Mutating a minibinder against a START domain-containing protein from Flammeovirga

The target, a Flammeovirga START domain-containing protein: MSTHTIVENWRHLGMHTISSKINANLEINENAQNHLKTFKASTTFPIGLPRVAFVLEDIASRKKWINRINEHYSFNVDKEALSFKSYEHYKMMWPIQDREYVLQSQWEVLDKKYLPTVTFSTKSIQSPQFPLRNDRVRGELYLLQYTLVQVTPNKTNITVEIQVDPKGKMPKLFVNMIQRNWPINTLKSIYLLASEDGEIHRGLIDKMR

The starting binder: SLPEGRRQFSELSSEKAADIRELIRMLMGTDDPPEREALIALLREAHAIARGSDSPEDRRIAALLAPVLDALN

Folding the sequences together gives this model.
């Protein structure tokens, strides 16, 4: 943190239960310049980082914890850079119009030495492969970032940060409710899926060595 | 009542009706005032759209939504 801590104030929204012995802190920050709200939640899972990372990226796992995803296509996959692009279509409940996103996702290794730390960041991009459609609204994801810190080989601190504008006509109270609830619900789902025995993210681990 | 209103929507088989039943269920199950207000706002939006529609299904939906919204006042 800068010693000029005129960092925008993160306001505490409470502690929320992820499971019987795991709680998450939820915070909000509103950027004074652009008035966008950013939501952040953090917690520690008794689960190794490679397993958590796999669940975050794996499309089959994501379909289980992203309950509205209707279509997902990955493209421009670069296994060396640990990046890819995607198209996602979200089925909404009437009368809300469906949402779609064209996204760029990227893993980055921030620290290998003291506390191994990686980020998984996703942002909206433009792509001629996916022109606008009349039957859905194209949202703008400014940032979805997971920060994973290996506390021990079997314990991971995870922070999710999201700033999104779903665009279109949607009641403001409904947007606020979804955005406030999304980080905690997402952490709950990741915890449940990552707690099951399963694959790990081998490509990421190879980069962390 | 919200339970009675939700049951009346179960007589319709459309995706719109299924979505409205789910919205009512969520409203009945919430203790969170901001969530309650958000769900009510969404039901009011649905009613306004359905009432303005020429579709027989939408008119039926609007008619079924009116007493649900009255029960929320």
């Amino acid at each position: 943190m800068s010693t000029h801590t005129i960092v925008e104030n993160w306001r505490h929204l409470g502690m929320h239960t992820i499971s019987s012995k795991i709680n998450a802190n939820l915070e909000i920050n509103e950027n004074a310049q652009n008035h966008l709200k950013t939501f952040k939640a953090s917690t520690t899972f008794p689960i190794g980082l490679p397993r958590v990372a796999f669940v975050l990226e794996d499309i089959a796992s994501r379909k289980k914890w992203i309950n509205r995803i209707n279509e997902h296509y990955s493209f421009n996959v670069d296994k060396e850079a640990l990046s890819f692009k995607s198209y996602e279509h979200y089925k909404m409940m009437w009368p809300i119009q469906d949402r779609e996103y064209v996204l760029q996702s990227q893993w980055e290794v921030l620290d290998k030495k003291y506390l191994p730390t990686v980020t998984f960041s996703t942002k909206s991009i433009q792509s001629p492969q996916f022109p606008l459609r009349n039957d859905r609204v194209r949202g703008e994801l400014y940032l979805l970032q997971y920060t994973l810190v290996q506390v021990t080989p079997n314990k991971t601190n995870i922070t999710v940060e999201i700033q999104v504008d779903p665009k279109g006509k949607m009641p403001k109270l409904f947007v606020n409710m979804i955005q406030r609830n999304w980080p905690i619900n997402t952490l709950k789902s990741i915890y449940l899926l990552a707690s099951e025995d399963g694959e790990i993210h081998r490509g990421l681990i190879d980069k962390m060595r | 009542s919200l339970p009675e209103g939700r049951r009346q929507f179960s007589e319709l088989s459309s995706e719109k009706a299924a979505d409205i039943r789910e919205l009512i269920r969520m409203l009945m199950g919430t203790d969170d005032p901001p969530e309650r207000e958000a769900l009510i706002a969404l039901l009011r939006e649905a009613h306004a759209i359905a009432r303005g529609s020429d579709s027989p299904e939408d008119r039926r939906i609007a008619a079924l939504l009116a007493p649900v919204l009255d029960a929320l006042n």

All structures and outcomes here come from computed predictions of the interface, and no affinity was measured.

1. The first step combined L23->F + A41->L + A46->I + A50->D. Binder L23 had rested on target M93 and A46 on target W94 and P95, while A41 and A50 had grazed target P171 and W94, respectively. The variant greatly underperformed the starting design in silico and was dropped. It could not be placed reliably on the target, perhaps because the larger side chains crowded the W94 loop, though no single mutation could be blamed.

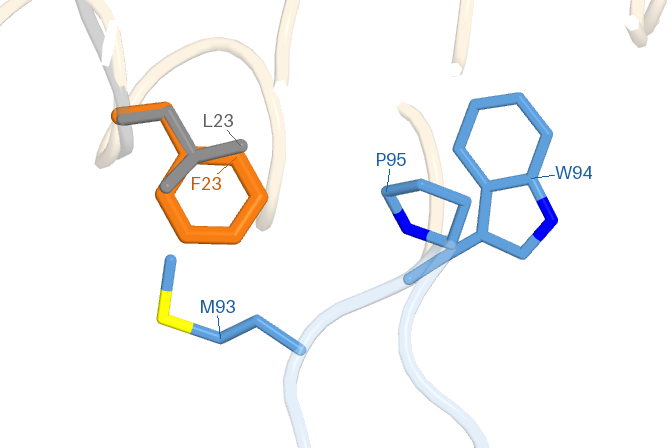
L23->F laid onto the earlier design's pose beside target M93, W94 and P95, with the old side chain gray, the new one orange and target residues blue. Here and below, any dashes link polar atoms that lie close in one sampled model; some don't hold up in repeat predictions, and the text doesn't count them.

2. D32->S changed a binder loop residue that had formed a salt bridge with target R180. Predicted binding was about the same, and D32 stayed. The serine made no lasting contact, suggesting that the bridge contributed little in this design.

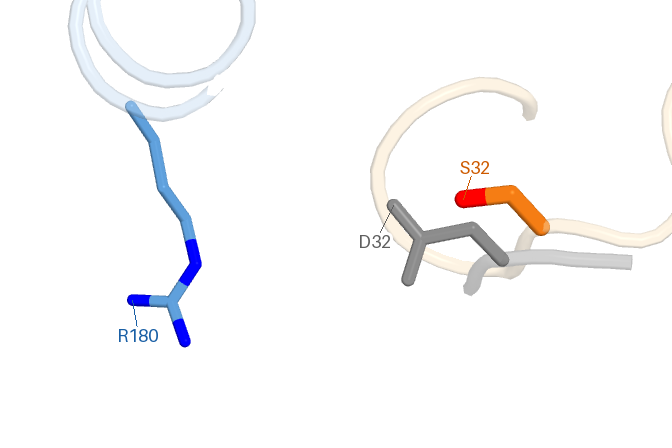
Binder D32->S with target R180.

3. In the binder's second helix, E22->N shortened a side chain that had lain against target M93. The variant was level with the current lead in silico and was not kept. Asparagine only brushed M93, so close contact from this position seemed dispensable.

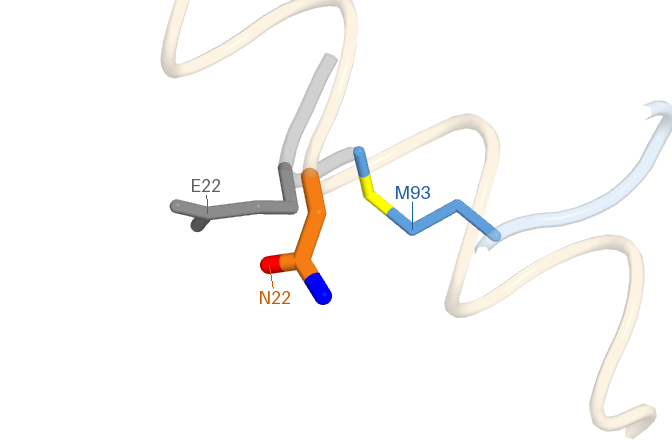
Binder E22->N beside target M93.

4. L42->Q put a polar group in the binder's third helix, where leucine had nestled among target P95, I96, P171 and F174. Expected binding hardly moved, and L42 remained. Glutamine kept the I96 contact and hydrogen-bonded to the backbone of target M93, which may have offset the lost hydrophobic packing.

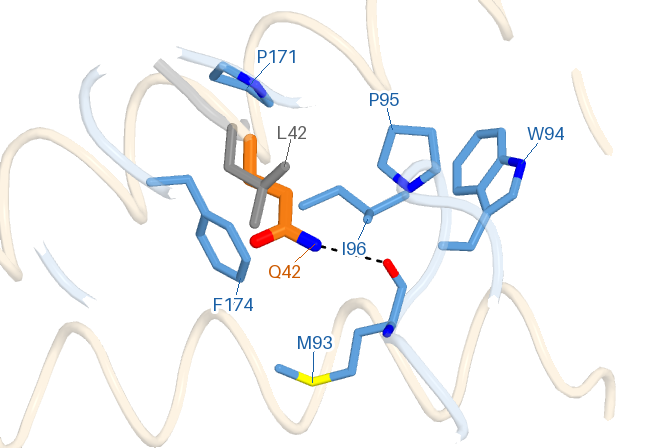
Binder L42->Q among target M93, W94, P95, I96, P171 and F174.

5. A38->G removed a methyl group that had sat against L173, F174 and M177 on a target helix. This design was expected to be a stronger binder and became the current lead. Glycine scarcely reached those residues, but binder P34 now met target R180 and binder L39 met target M177, while binder E45 lost its packing against target P95. Although glycine usually destabilizes a helix, here it probably let the neighboring residues settle closer to the target.

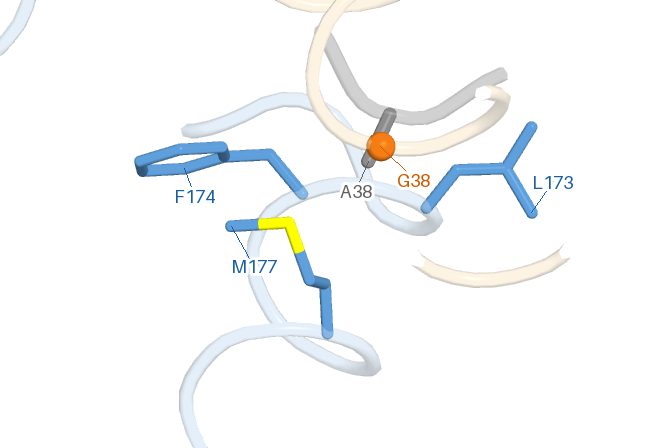
Binder A38->G facing target L173, F174 and M177.

6. Binder E35 had leaned on target M177, and E35->D shortened it by one methylene while preserving its charge. The result was expected to be a far weaker binder and was discarded. No dependable pose emerged, so the contacts offered no explanation, though the longer reach of glutamate may have mattered in this sequence.

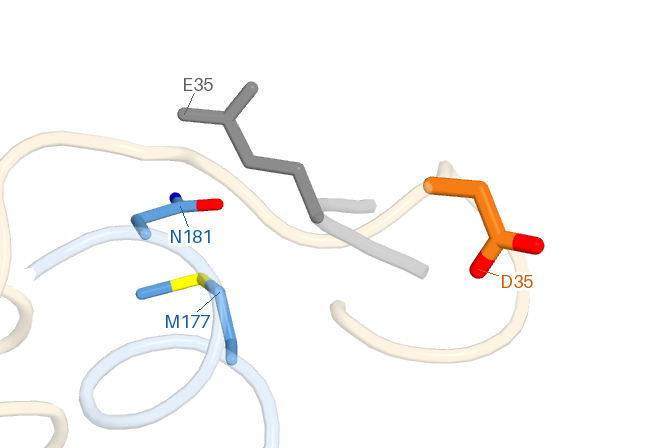
Binder E35->D overlaid on the earlier design's pose, with target M177 and N181.

7. E45->A trimmed a binder glutamate that, in the current lead, lay against target P171. The variant outperformed that lead in silico and replaced it. Alanine only skimmed target P95 and P171, and binder D19 gained packing against target W94. A small, uncharged side chain plausibly fitted better beside the nonpolar proline rings.

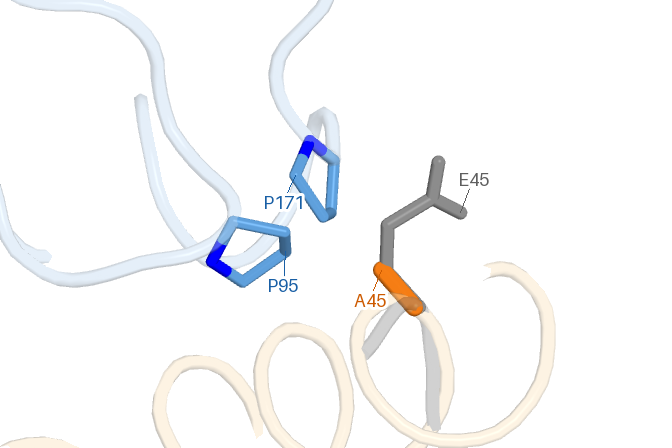
Binder A45 and the glutamate it replaced in E45->A, near target P95 and P171.

8. E35->H exchanged the binder glutamate on target M177 for a largely neutral ring. A weaker binder was predicted, so E35 was retained. Histidine still touched M177, but the salt bridge between binder D32 and target R180 disappeared. Since losing that bridge had been tolerated in step 2, the cost may have come from the ring's shape or the missing charge at position 35.

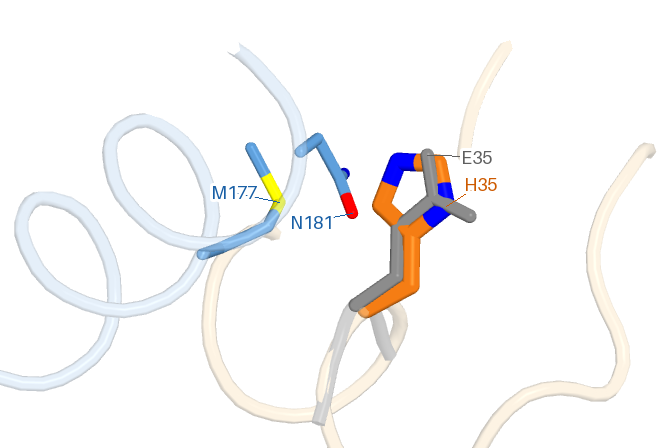
Binder E35->H with target M177 and N181.

9. K16->W placed an indole where the binder's lysine had lain along target W94. In silico it underperformed by a wide margin and was set aside. The complex had no reliable arrangement, possibly because a rigid ring could not fit where a slender, flexible chain had.

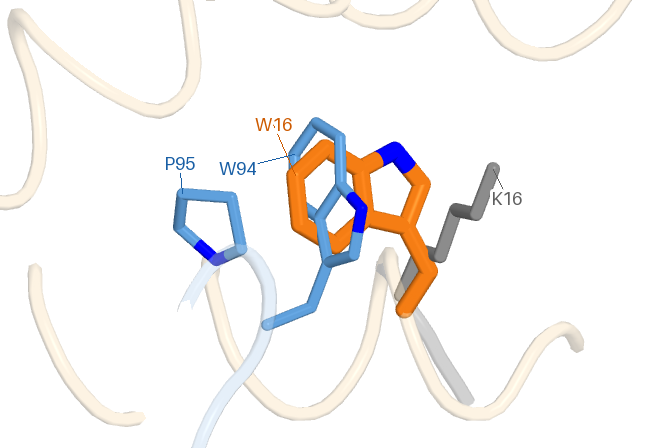
Binder K16->W superimposed on the earlier design's pose, beside target W94 and P95.

10. L23->I moved the branch point of a binder side chain that touched target M93. The computed outcome was essentially unchanged, and leucine stayed. Isoleucine held the M93 contact, although binder L42 slipped off target P171. Either aliphatic shape apparently served beside the methionine.

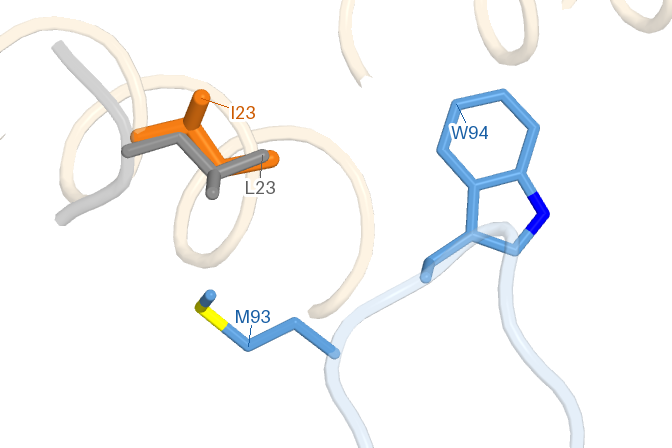
Binder L23->I near target M93 and W94.

11. This step joined E15->R + K16->N + D19->L + D32->R. Binder E15 had no steady partner, K16 had touched target W94, and D32 had paired with target R180. Binder D19 had contacted target M93 and W94 and hydrogen-bonded to the W94 backbone. The variant was expected to be a much weaker binder and went no further. No trustworthy pose was found. Leucine cannot make that hydrogen bond and arginine could repel R180, but the separate effects were unresolved.

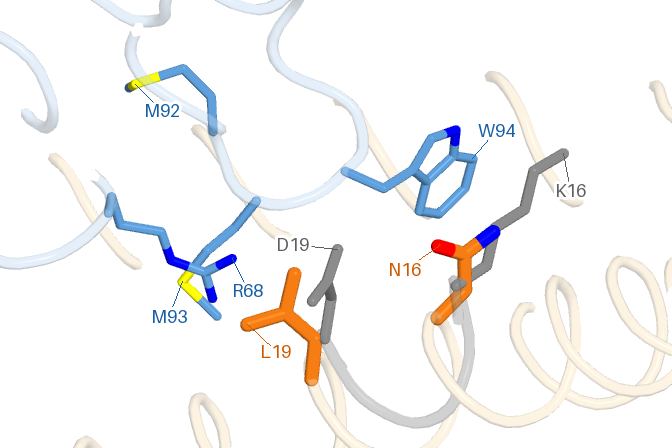
Binder D19->L + K16->N laid onto the earlier design's pose, with target R68, M92, M93 and W94.

12. L39->I altered the binder leucine that had come to rest on target M177 in step 5. It roughly matched the current lead in silico and was not adopted. Isoleucine met the same methionine, whose flexible chain could presumably accommodate either isomer.

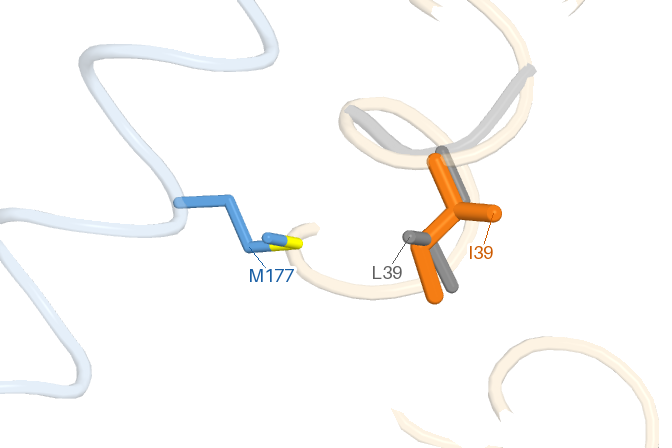
Binder L39->I against target M177.

13. Next came A45->S + A46->S + A50->L + I61->T. Binder A45 had been at the fringe of target P95 and P171, A46 had sat on target W94 and P95, and binder A50 and I61 had just reached W94. The combination underperformed in silico, leaving the current lead in place. Both serines kept the alanines' contacts, binder L50 and I49 now pressed on W94, and T61 lost touch with the target. Hydroxyls beside nonpolar rings may have cost more than the added packing returned, but no mutation was isolated.

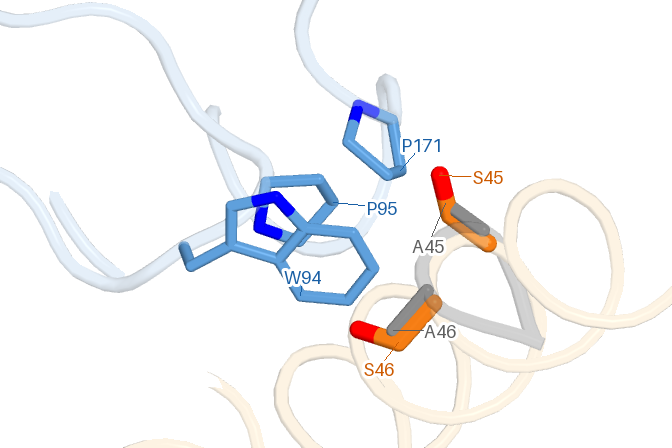
Binder A46->S + A45->S with target W94, P95 and P171.

14. A45->I enlarged the binder alanine that lightly touched target P95 and P171. The prediction was for a weaker binder, and alanine was kept. Isoleucine packed against P171, as glutamate once had. Since both the charged and the hydrophobic residue trailed alanine, size was the likely problem.

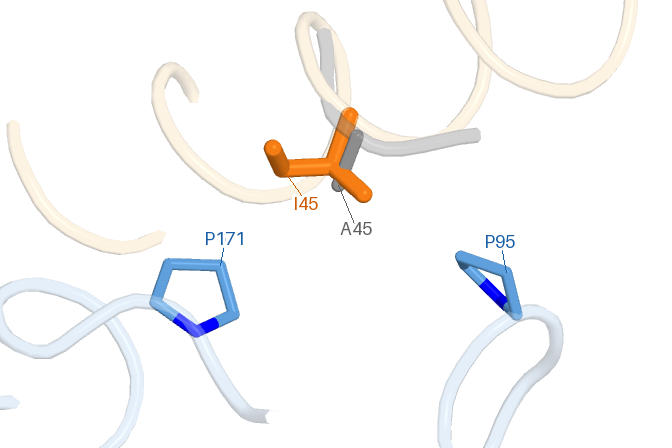
Binder A45->I beside target P95 and P171.

15. E15->W introduced a large aromatic group at a binder position with no persistent target contact. It severely underperformed the current lead in silico and was rejected. The binder's placement became uncertain, and the contacts did not show why. Bulk near the target's W94 loop and the loss of negative charge were both possible causes.

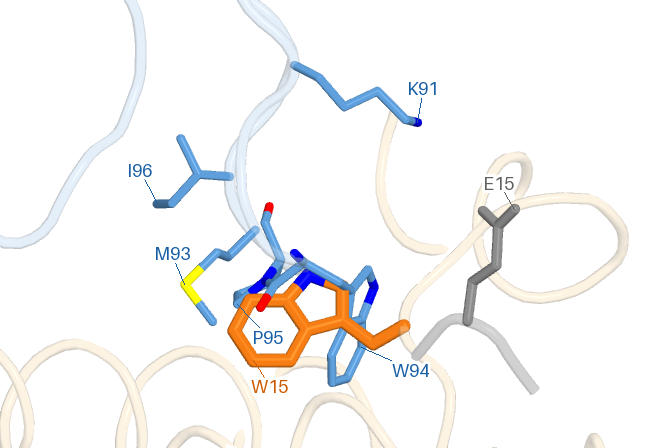
Binder E15->W overlaid on the earlier design's pose, with target K91, M93, W94, P95 and I96.

16. G38->A restored the methyl group where binder glycine had only grazed target L173, F174 and M177. The variant was expected to be a weaker binder, so glycine remained. Alanine lay against L173 and M177, binder E15 gained a salt bridge to target K91, and binder I61 met target W94. However, binder P34 and L39 lost the contacts with target R180 and M177 acquired in step 5, supporting the idea that the methyl propped the helices apart.

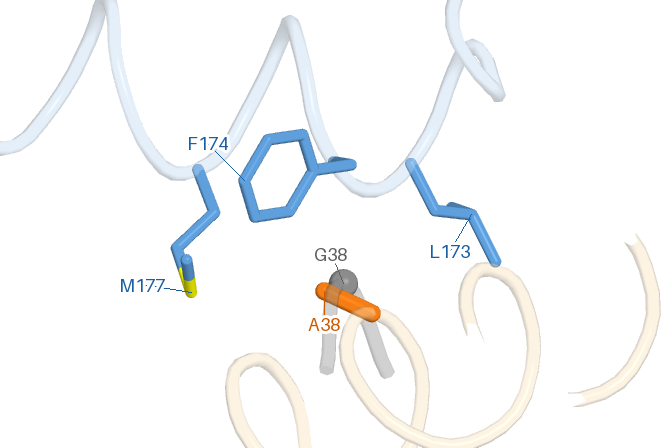
Binder G38->A facing target L173, F174 and M177.

17. L23->T + P34->E + E35->D + I49->V changed binder residues that had touched target M93, R180, M177 and P95, respectively. Together they outperformed the current lead in silico, and all were carried forward. E34 lay along R180, both new acids formed salt bridges with it, and D35 also touched M177 and hydrogen-bonded to target N181. V49 contacted target W94 and P95, while T23 only brushed M93. Binder A41 lost its packing on target L173, as did binder L42 on target P95 and P171. The polar network plausibly outweighed these losses, although no mutation could be credited alone. E35->D had fared very poorly in step 6, so its effect apparently depended on the surrounding sequence.

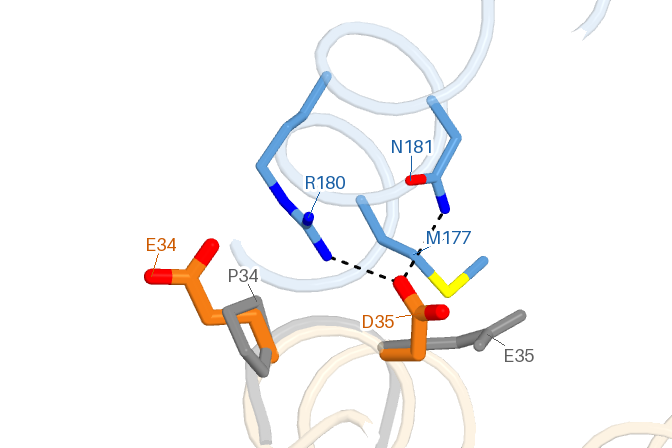
Binder E35->D + P34->E with target M177, R180 and N181.

18. D19->S removed the charge from a binder residue that touched target M93 and W94 and hydrogen-bonded to the W94 backbone. Expected binding was comparable, and D19 stayed. Serine preserved the hydrogen bond and the W94 packing, suggesting that these mattered more than charge. Elsewhere, binder A41 regained target L173, binder E22 left target M93, and binder D35 lost its salt bridge to target R180.

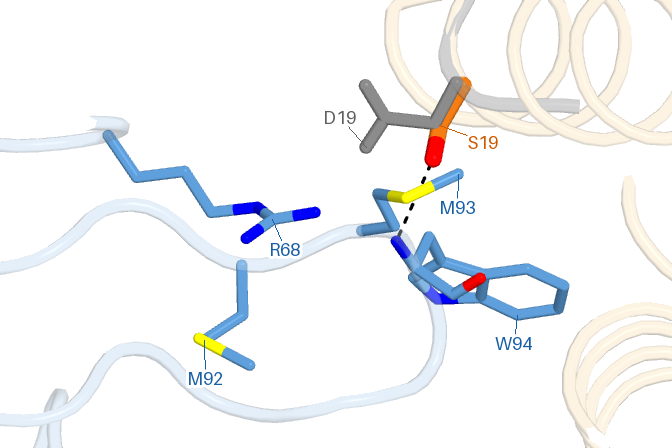
Binder D19->S among target R68, M92, M93 and W94.

The best design came from step 17 and carried L23->T + P34->E + E35->D + A38->G + E45->A + I49->V. It was expected to be a far stronger binder than the starting design, and its interface was modelled with confidence.

Its sequence: SLPEGRRQFSELSSEKAADIRETIRMLMGTDDPEDREGLIALLRAAHAVARGSDSPEDRRIAALLAPVLDALN

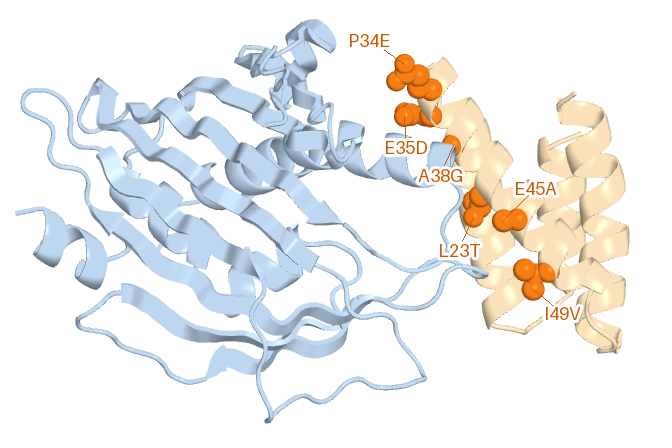
The whole final complex, with the target pale blue, the binder pale orange and side chains that differ from the start as orange spheres.

The predictions favored a binder that engaged two parts of the target. At the target loop from M93 to I96, binder K16, I20, A46 and V49 supplied aliphatic surface around W94, while L42 reached across M93, I96 and nearby F174. Binder position 19 hydrogen-bonded to the W94 backbone, and either aspartate or serine served. There was also room for variation at binder positions 22, 23 and 42.

At the target helix, the predictions favored glycine at binder position 38, leucine or isoleucine at 39 against target M177, and acidic side chains at 34 and 35 facing target R180 and N181. That acidic pair was supported only as part of a combined change, and binder D32 joined it in contacting R180. At binder position 45, beside the target's prolines, alanine did best.

The changes to avoid, by these predictions, were added bulk at binder positions 38 and 45, tryptophan at 15 or 16, and histidine or an unaccompanied switch to aspartate at 35. Extra contacts did not always mean stronger predicted binding, and both single mutations that improved the design made a side chain smaller.